# Mutating a minibinder against a CpsB/CapC family phosphatase

An exposed strand edge poses a mixed chemical problem: its backbone needs hydrogen-bond partners, while the hydrophobic and charged side chains around it each need suitable neighbours. Here that edge belongs to a segment of a CpsB/CapC family capsule biosynthesis tyrosine phosphatase from Lactobacillaceae, and the binder has 72 residues.

Target sequence: MTLVDIHCHILPGIDDGSKDWKTSLKLARDAVKDGVTHAVCTPHTLNGRYLNHKEDVIKLTDEYQERLKEAGIPLTVFPGQEVRISGDLPKALEDDDILFLDEDGRYMLLEFPSDDV

Starting binder: RPLLGGGTLVVEIEEEEEDDDDFLNFTFALADRAGAERIRRSLERNLPDYDLYEVTVDDDARTIRFRLRRRR

Predicted complex (target, then binder):
């Protein structure tokens, strides 16, 4: 059975989700225990606090996949981003610096500021 | 679920024409009128270099599309 998590902060050291590889592997084990088989790693970017470029996320996700295999954790991971809507978004799109949820590049995970402001 | 906590949404991004960087198209799952209005205000607030010039509701697909053009 396939269960995909499309929004998770499990890459180490690049946002407020996981601080190190030990934590990232634990989060993966917990996800597998909950039945997750595939995850899109979506660190924060363009939010004024974190700037995680597409190439950097891809490299770290590839390293994460290698470490998951070495640890025997049956989780398949993909690179993604949680992108804050901002004046920087249009240029990031123009520069091909945005990771989409899908292979065709049609869907993205877009974070809006709190609506209660 | 259109909301993923903290106001994060899955959004479809459409290309207008090749190399047309002056335009942005966002398509969201239609929640309700109040939700659509909150999205509209947030797009306008957070993309100050763009003007919203068209809003299209597709009742059959249950989507709303916002079309923006770079302000000159």
């Amino acid at each position: 059975m396939t269960l995909v998590d499309i929004h998770c902060h499990i890459l180490p050291g690049i946002d407020d989700g996981s601080k190190d590889w030990k934590t990232s592997l634990k989060l993966a084990r917990d996800a597998v225990k909950d039945g997750v088989t595939h995850a899109v790693c979506t660190p924060h970017t363009l939010n004024g606090r974190y700037l995680n470029h597409k190439e950097d996320v891809i490299k770290l996700t590839d390293e994460y996949q290698e470490r998951l295999k070495e640890a025997g954790i049956p989780l398949t991971v993909f690179p993604g981003q949680e992108v804050r809507i901002s004046g920087d978004l249009p240029k990031a799109l123009e520069d091909d610096d945005i990771l989409f949820l899908d292979e065709d590049g049609r869907y993205m995970l877009l974070e809006f500021p709190s609506d209660d402001v | 679920r259109p909301l993923l906590g903290g106001g994060t949404l899955v959004v479809e991004i459409e290309e207008e024409e090749e190399d047309d960087d002056d335009f942005l198209n966002f398509t969201f799952a239609l929640a309700d009128r109040a939700g659509a209005e909150r999205i509209r205000r947030s797009l306008e607030r957070n993309l100050p270099d763009y003007d919203l010039y068209e809003v299209t509701v597709d009742d059959d697909a249950r989507t709303i599309r916002f079309r923006l053009r770079r302000r000159r």

Every structure and every effect on binding here comes from computation, not experiment. Each variant is made from the reference, meaning the best design so far, and is compared with it. Mutations always refer to the binder.

## The paired strand and its flanks

The binder's first strand pairs with the target backbone from R106 to F112. In E12R/Y50R, arginines replace E12, which lies against target R106 and Y107, and the loop residue Y50, which rests on target P90. The variant is predicted to reduce affinity. R12 keeps only target Y107, and R50 has no lasting contact. Repulsion from target R106 and loss of the ring on the proline may both contribute.

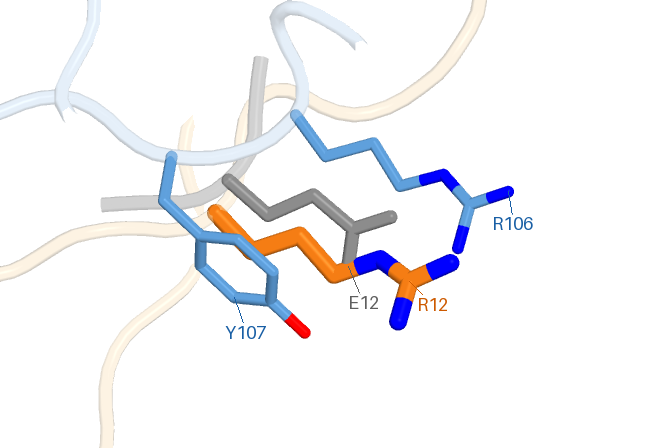
E12R beside target R106 and Y107, with the old side chain gray, the new one orange and target residues blue. Here and below, any dashes link polar atoms that lie close in one sampled model; the text follows the consensus of the predictions, so the two can differ.

F26, on the binder's second strand, touches target L89 and L110. Introduce F26K and the result is a steep decline in predicted binding. No reliable bound arrangement emerges, probably because burying a charge between leucines is costly.

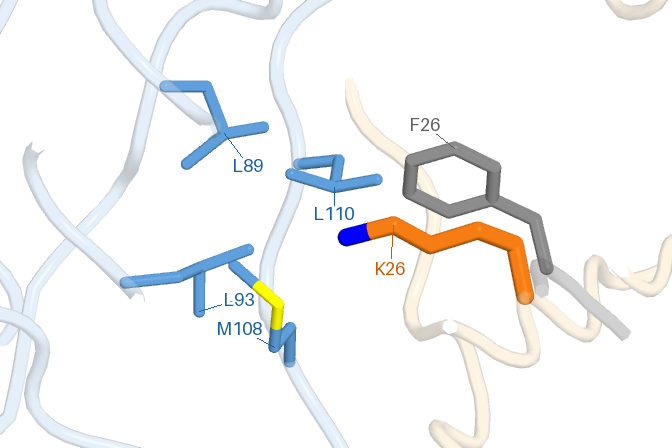
F26K with target L89, L93, M108 and L110.

V10S changes a first-strand valine that sits against target L101 and Y107. Its computed effect is to reduce binding sharply. The binder cannot be placed with confidence, which suggests that strand pairing needs hydrophobic support that a small, polar serine cannot give.

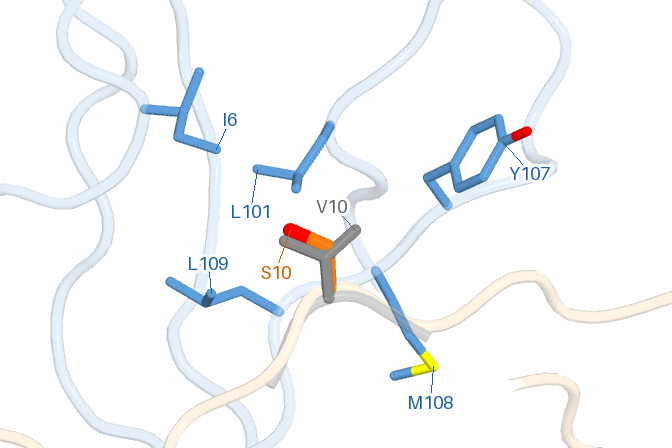
V10S with target I6, L101, Y107, M108 and L109.

G7H/V11I alters the same strand. G7 makes a backbone hydrogen bond with target F112, while V11 makes one with target M108 and touches L110. The bottom line is poorer predicted binding. The backbone bonds persist, H7 reaches target V117, and I11 adds packing against target M108. These gains do not explain the decline, and neither mutation is tested alone.

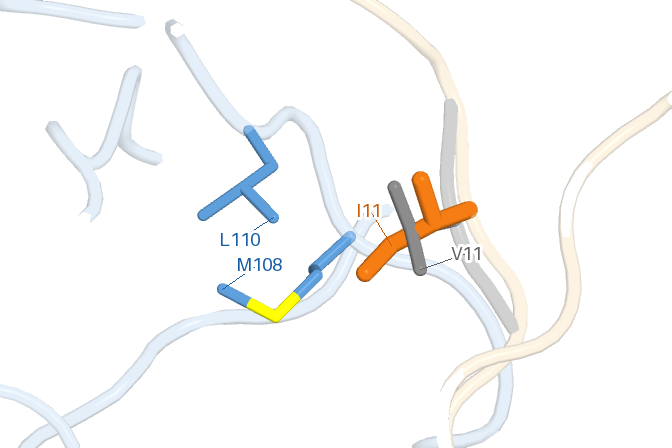
V11I with target M108 and L110.

G7K/T8W replaces that glycine along with T8, which nestles among target H7, E82, L109 and E111 and hydrogen-bonds to E82. Set against the reference, this is a far weaker binder in the model. Its placement is uncertain. Tryptophan may be too large for the threonine's niche, though the lysine could also matter.

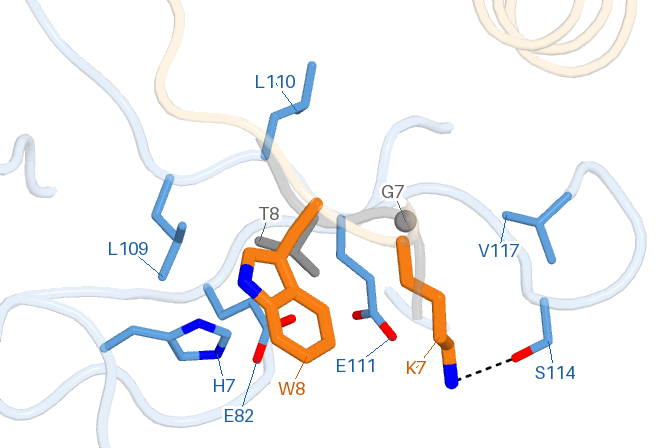
T8W and G7K with target H7, E82, L109, E111 and nearby residues.

## Loops, helix and sheet around the strand

L4I/L47A changes two binder loops, where L4 touches target H7 and L47 touches target I85 and P90. The pair is predicted to be strongly affinity-reducing, and yields no dependable complex. Alanine plausibly leaves a hydrophobic patch uncovered, but its effect cannot be separated from that of the isoleucine.

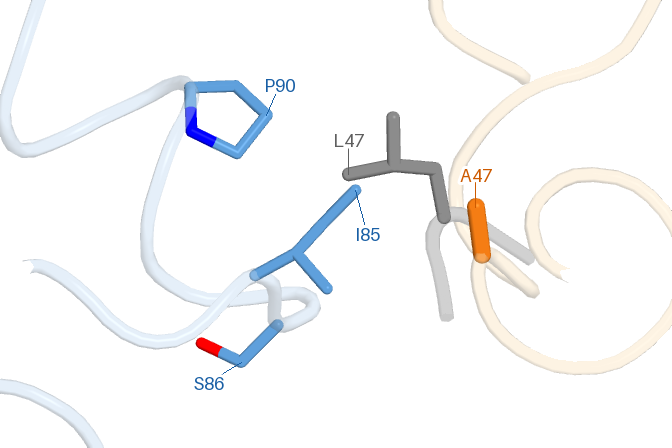
L47A, laid onto the earlier design's pose, with target I85, S86 and P90.

The binder's loop residue G6 grazes target F112, and its second-strand F28 sits against the same ring. With G6R/F28R comes a large drop in expected binding. The docking is unresolved, but exchanging an aromatic contact for a charged group is a likely contributor.

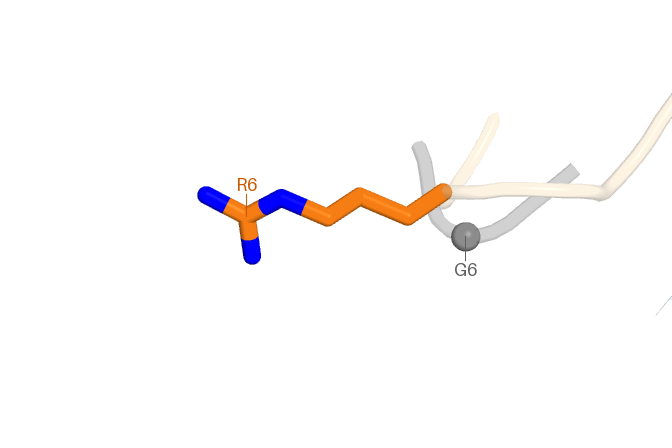
G6R, with no target residue close enough to draw.

V11M lengthens the strand residue that pairs with target M108 and touches L110. Relative to the reference, it greatly reduces modelled binding. No trustworthy pose remains. Together with the variant containing isoleucine, this suggests that room here is limited even for hydrophobic groups.

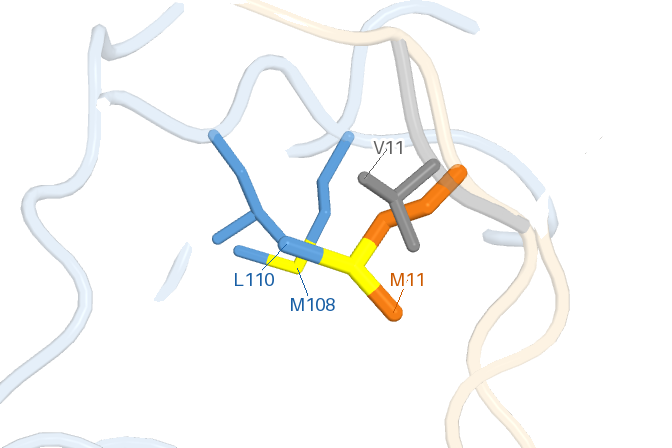
V11M with target M108 and L110.

S42F puts a ring on the binder's helix, where serine touches target F112. The verdict is much poorer predicted binding. The complex is too uncertain to show any stacking, and the rigid ring may simply fit badly in the serine's space.

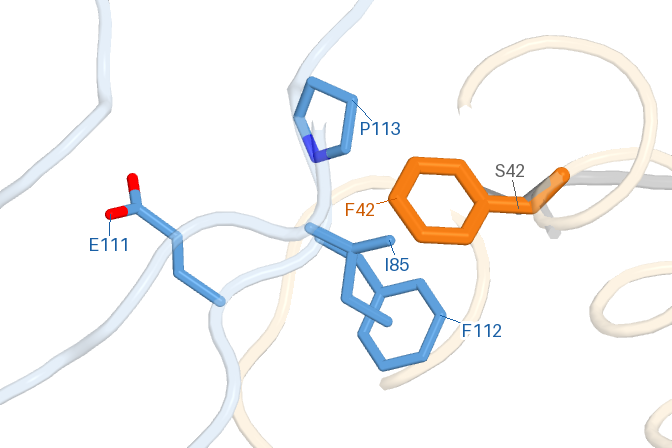
S42F with target I85, E111, F112 and P113.

T8Y/Y50F replaces the threonine bonded to target E82 and removes the hydroxyl from the ring on target P90. The variant is computed to be a weaker binder than the reference, with no well-defined pose. As with tryptophan, bulk at binder position 8 is a plausible but unisolated cause.

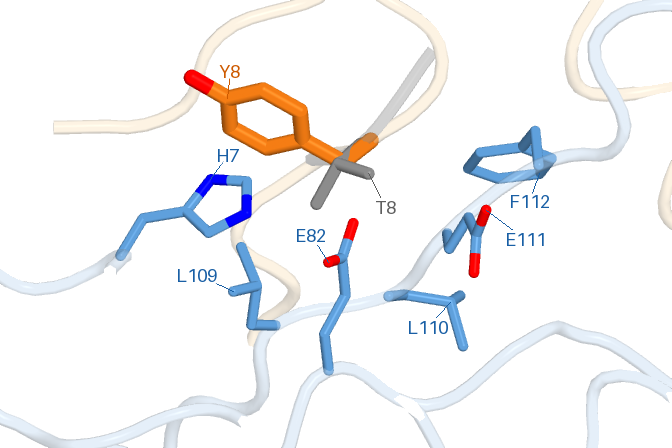
T8Y with target H7, E82 and L109 through F112.

E12Y/F26E changes the glutamate beside target R106 and Y107 and the phenylalanine against target L89 and L110. In the model, this is a severely affinity-reducing change. New contacts cannot be assigned reliably. The result echoes F26K and suggests that the leucines tolerate neither charge, although E12Y may add to the loss.

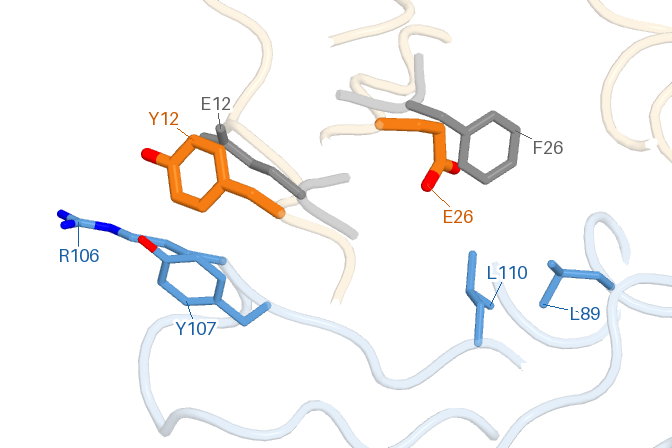
E12Y and F26E with target L89, R106, Y107 and L110.

## The acidic rim and the helix face

The reference is still the starting design, whose second-strand D21 lies against the similarly charged target E94. Introduce D21Y and predicted binding improves greatly. Y21 has no steady target contact, so relief of repulsion is a likelier reason than new packing. Other contacts shift too: binder E15 meets target L93, binder N46 bonds to target D116, and binder L24 leaves target P90. Binder D22 now approaches target E94, so the relief may be partial. D21Y is carried forward.

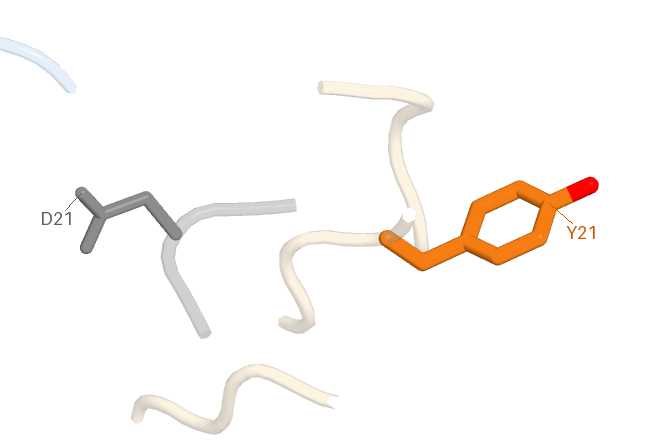
D21Y, with the old binder laid onto the new pose and no target residue close enough to draw.

N46E alters a helix residue that touches target I85, shares a backbone hydrogen bond with G87 and also bonds to D116. It does essentially nothing to computed binding. E46 keeps target I85 and G87, adds S86 and loses D116, so that last bond appears dispensable or compensated. The reference keeps N46.

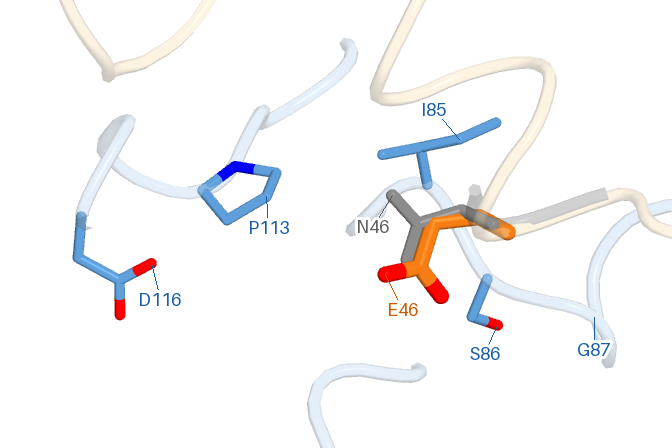
N46E with target I85, S86, G87, P113 and D116.

F26Y/N46F replaces the same asparagine and adds a hydroxyl to the ring against target L89 and L110. The upshot is far poorer predicted binding. F46 keeps its backbone bond and touches target I85, S86 and P113, but Y26 only brushes the target's leucines. Binder S42, R45 and position 46 lose their polar links to target D116, and binder E12 slips off target R106. A hydroxyl that resists burial may be responsible, though N46F could share the blame.

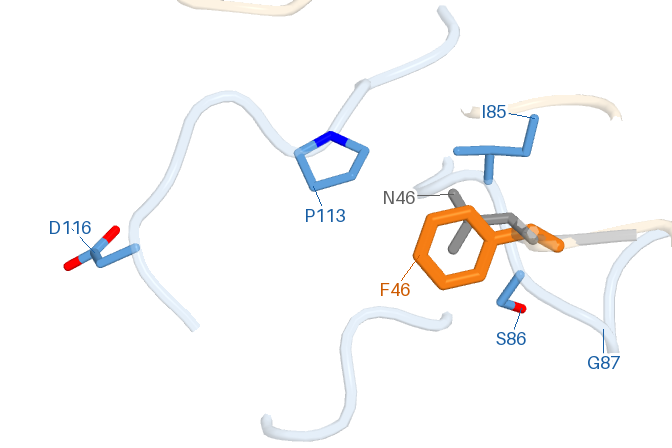
N46F with target I85, S86, G87, P113 and D116.

V11A/S42Q trims the valine against target L110 and extends the serine that now touches target F112 and bonds to D116. Against the reference, this variant is a stronger predicted binder. A11 retains the valine's contacts, Q42 lies along target F112 and P113, and binder L24 and F28 reach target L93 and L110, respectively. Binder D22 moves away from target E94, while the polar links to target D116 disappear. Alanine may let the sheet settle closer, and flexible glutamine may follow the target's loop, but neither earns separate credit. Both are carried forward.

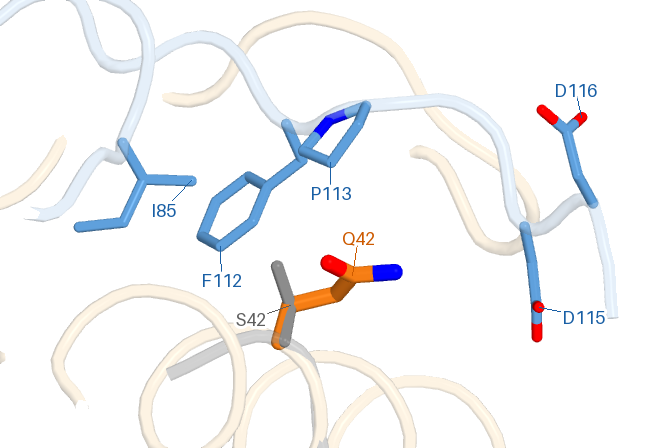
S42Q with target I85, F112, P113, D115 and D116.

## Around the target's F112 and adjoining loop

G6P/G7L replaces the glycines leading into the binder's first strand. G6 skims target F112, P113 and S114, and G7 pairs with the backbone of target F112. The change is predicted to enhance affinity. L7 keeps that bond and P6 still touches only lightly, so their contacts offer little explanation. Replacing flexible glycines may favor the bound backbone shape. Both mutations join the reference.

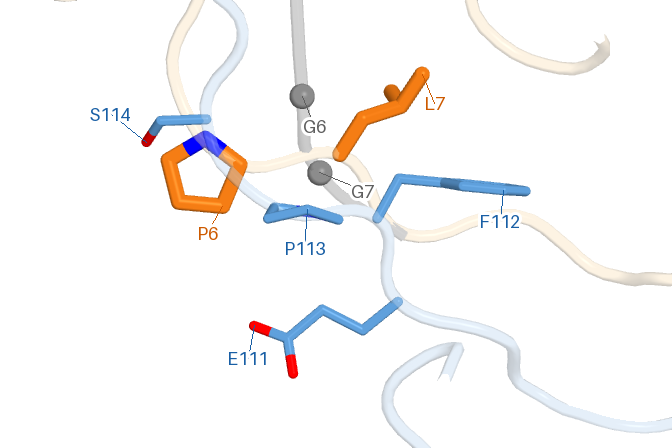
G6P and G7L with target E111, F112, P113 and S114.

Binder E15, on the first strand, has only a glancing contact with target L93. Binder Q42 touches target F112 and P113 and now hydrogen-bonds to D115. Introducing E15V/Q42F brings a decline in modelled binding. V15 remains peripheral, F42 touches target F112 and D115 without the hydrogen bond, and binder R38 loses its bond to the backbone of target P113. Lost polar contacts are a plausible cause, and S42F also argues against a ring here.

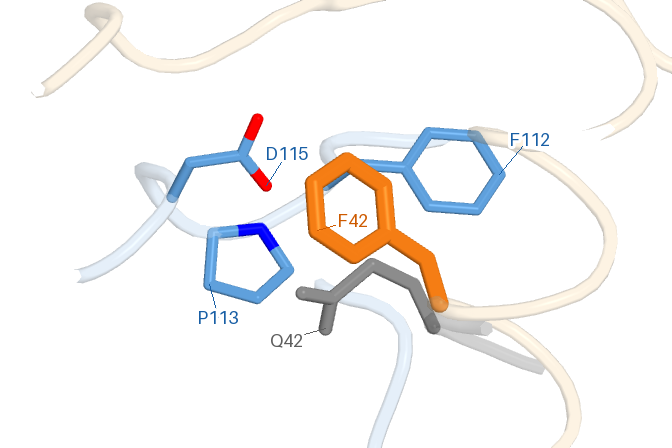
Q42F with target F112, P113 and D115.

F28M/Q42Y changes that glutamine and the phenylalanine spanning target L110 and F112. Its predicted effect is to reduce binding greatly. M28 keeps only target F112, and Y42 touches target F112 and P113 without bonding to D115. Binder F26 shifts from target I85, L89 and L110 to M108, while binder Y50 gains target I85 and S86. Disrupted central packing probably outweighs those gains, though either mutation could cause it.

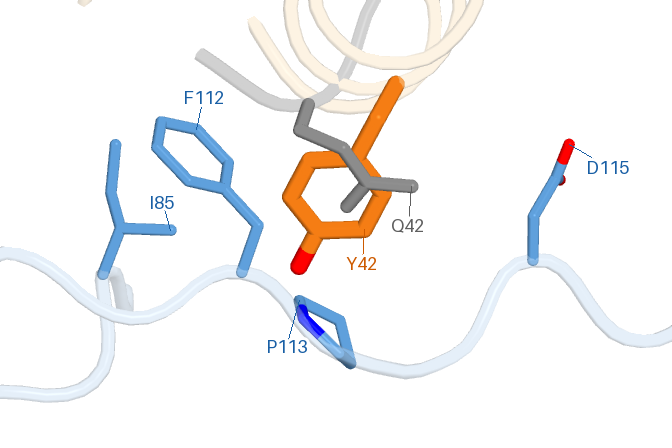
Q42Y with target I85, F112, P113 and D115.

## The whole interface

The best design carries G6P/G7L/V11A/D21Y/S42Q. It is predicted to bind far better than the start, and its interface is modelled with confidence.

Final binder: RPLLGPLTLVAEIEEEEEDDYDFLNFTFALADRAGAERIRRQLERNLPDYDLYEVTVDDDARTIRFRLRRRR

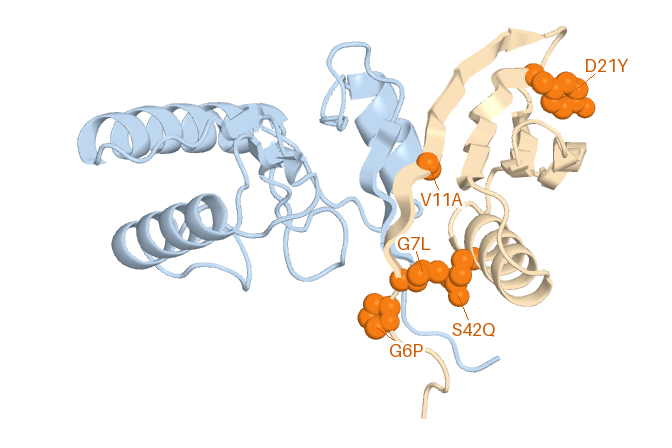
The final complex, with the target pale blue, the binder pale orange and side chains that differ from the start as orange spheres.

The predictions favor a binder strand whose positions 7, 9, 11 and 13 pair with the backbone of target F112, L110, M108 and R106. Along that strand, they favor a compact hydrogen-bonding threonine at 8, hydrophobic valine at 10, a small side chain at 11 and glutamate at 12, which forms a salt bridge with target R106. Proline and leucine suit binder positions 6 and 7 as a pair.

Beside the strand, the favored design covers target I85, L89, L110 and F112 with F26 and F28, and target P90 with L47 and Y50. Its helix offers flexible, polar Q42, which joins binder R38 and R41 around target P113 and D115. Binder position 46 bonds through its backbone and accepts asparagine or glutamate.

The clearest things to avoid in the binder, on single-mutation evidence, are lysine at 26, serine at 10, methionine at 11, phenylalanine at 42 and an aspartate at 21 facing target E94. Paired mutations also caution against rings at 8, trimming L47 and replacing F28. Overall, the predictions favor close hydrophobic fit around an intact strand pairing, with little like-charge repulsion at the rim.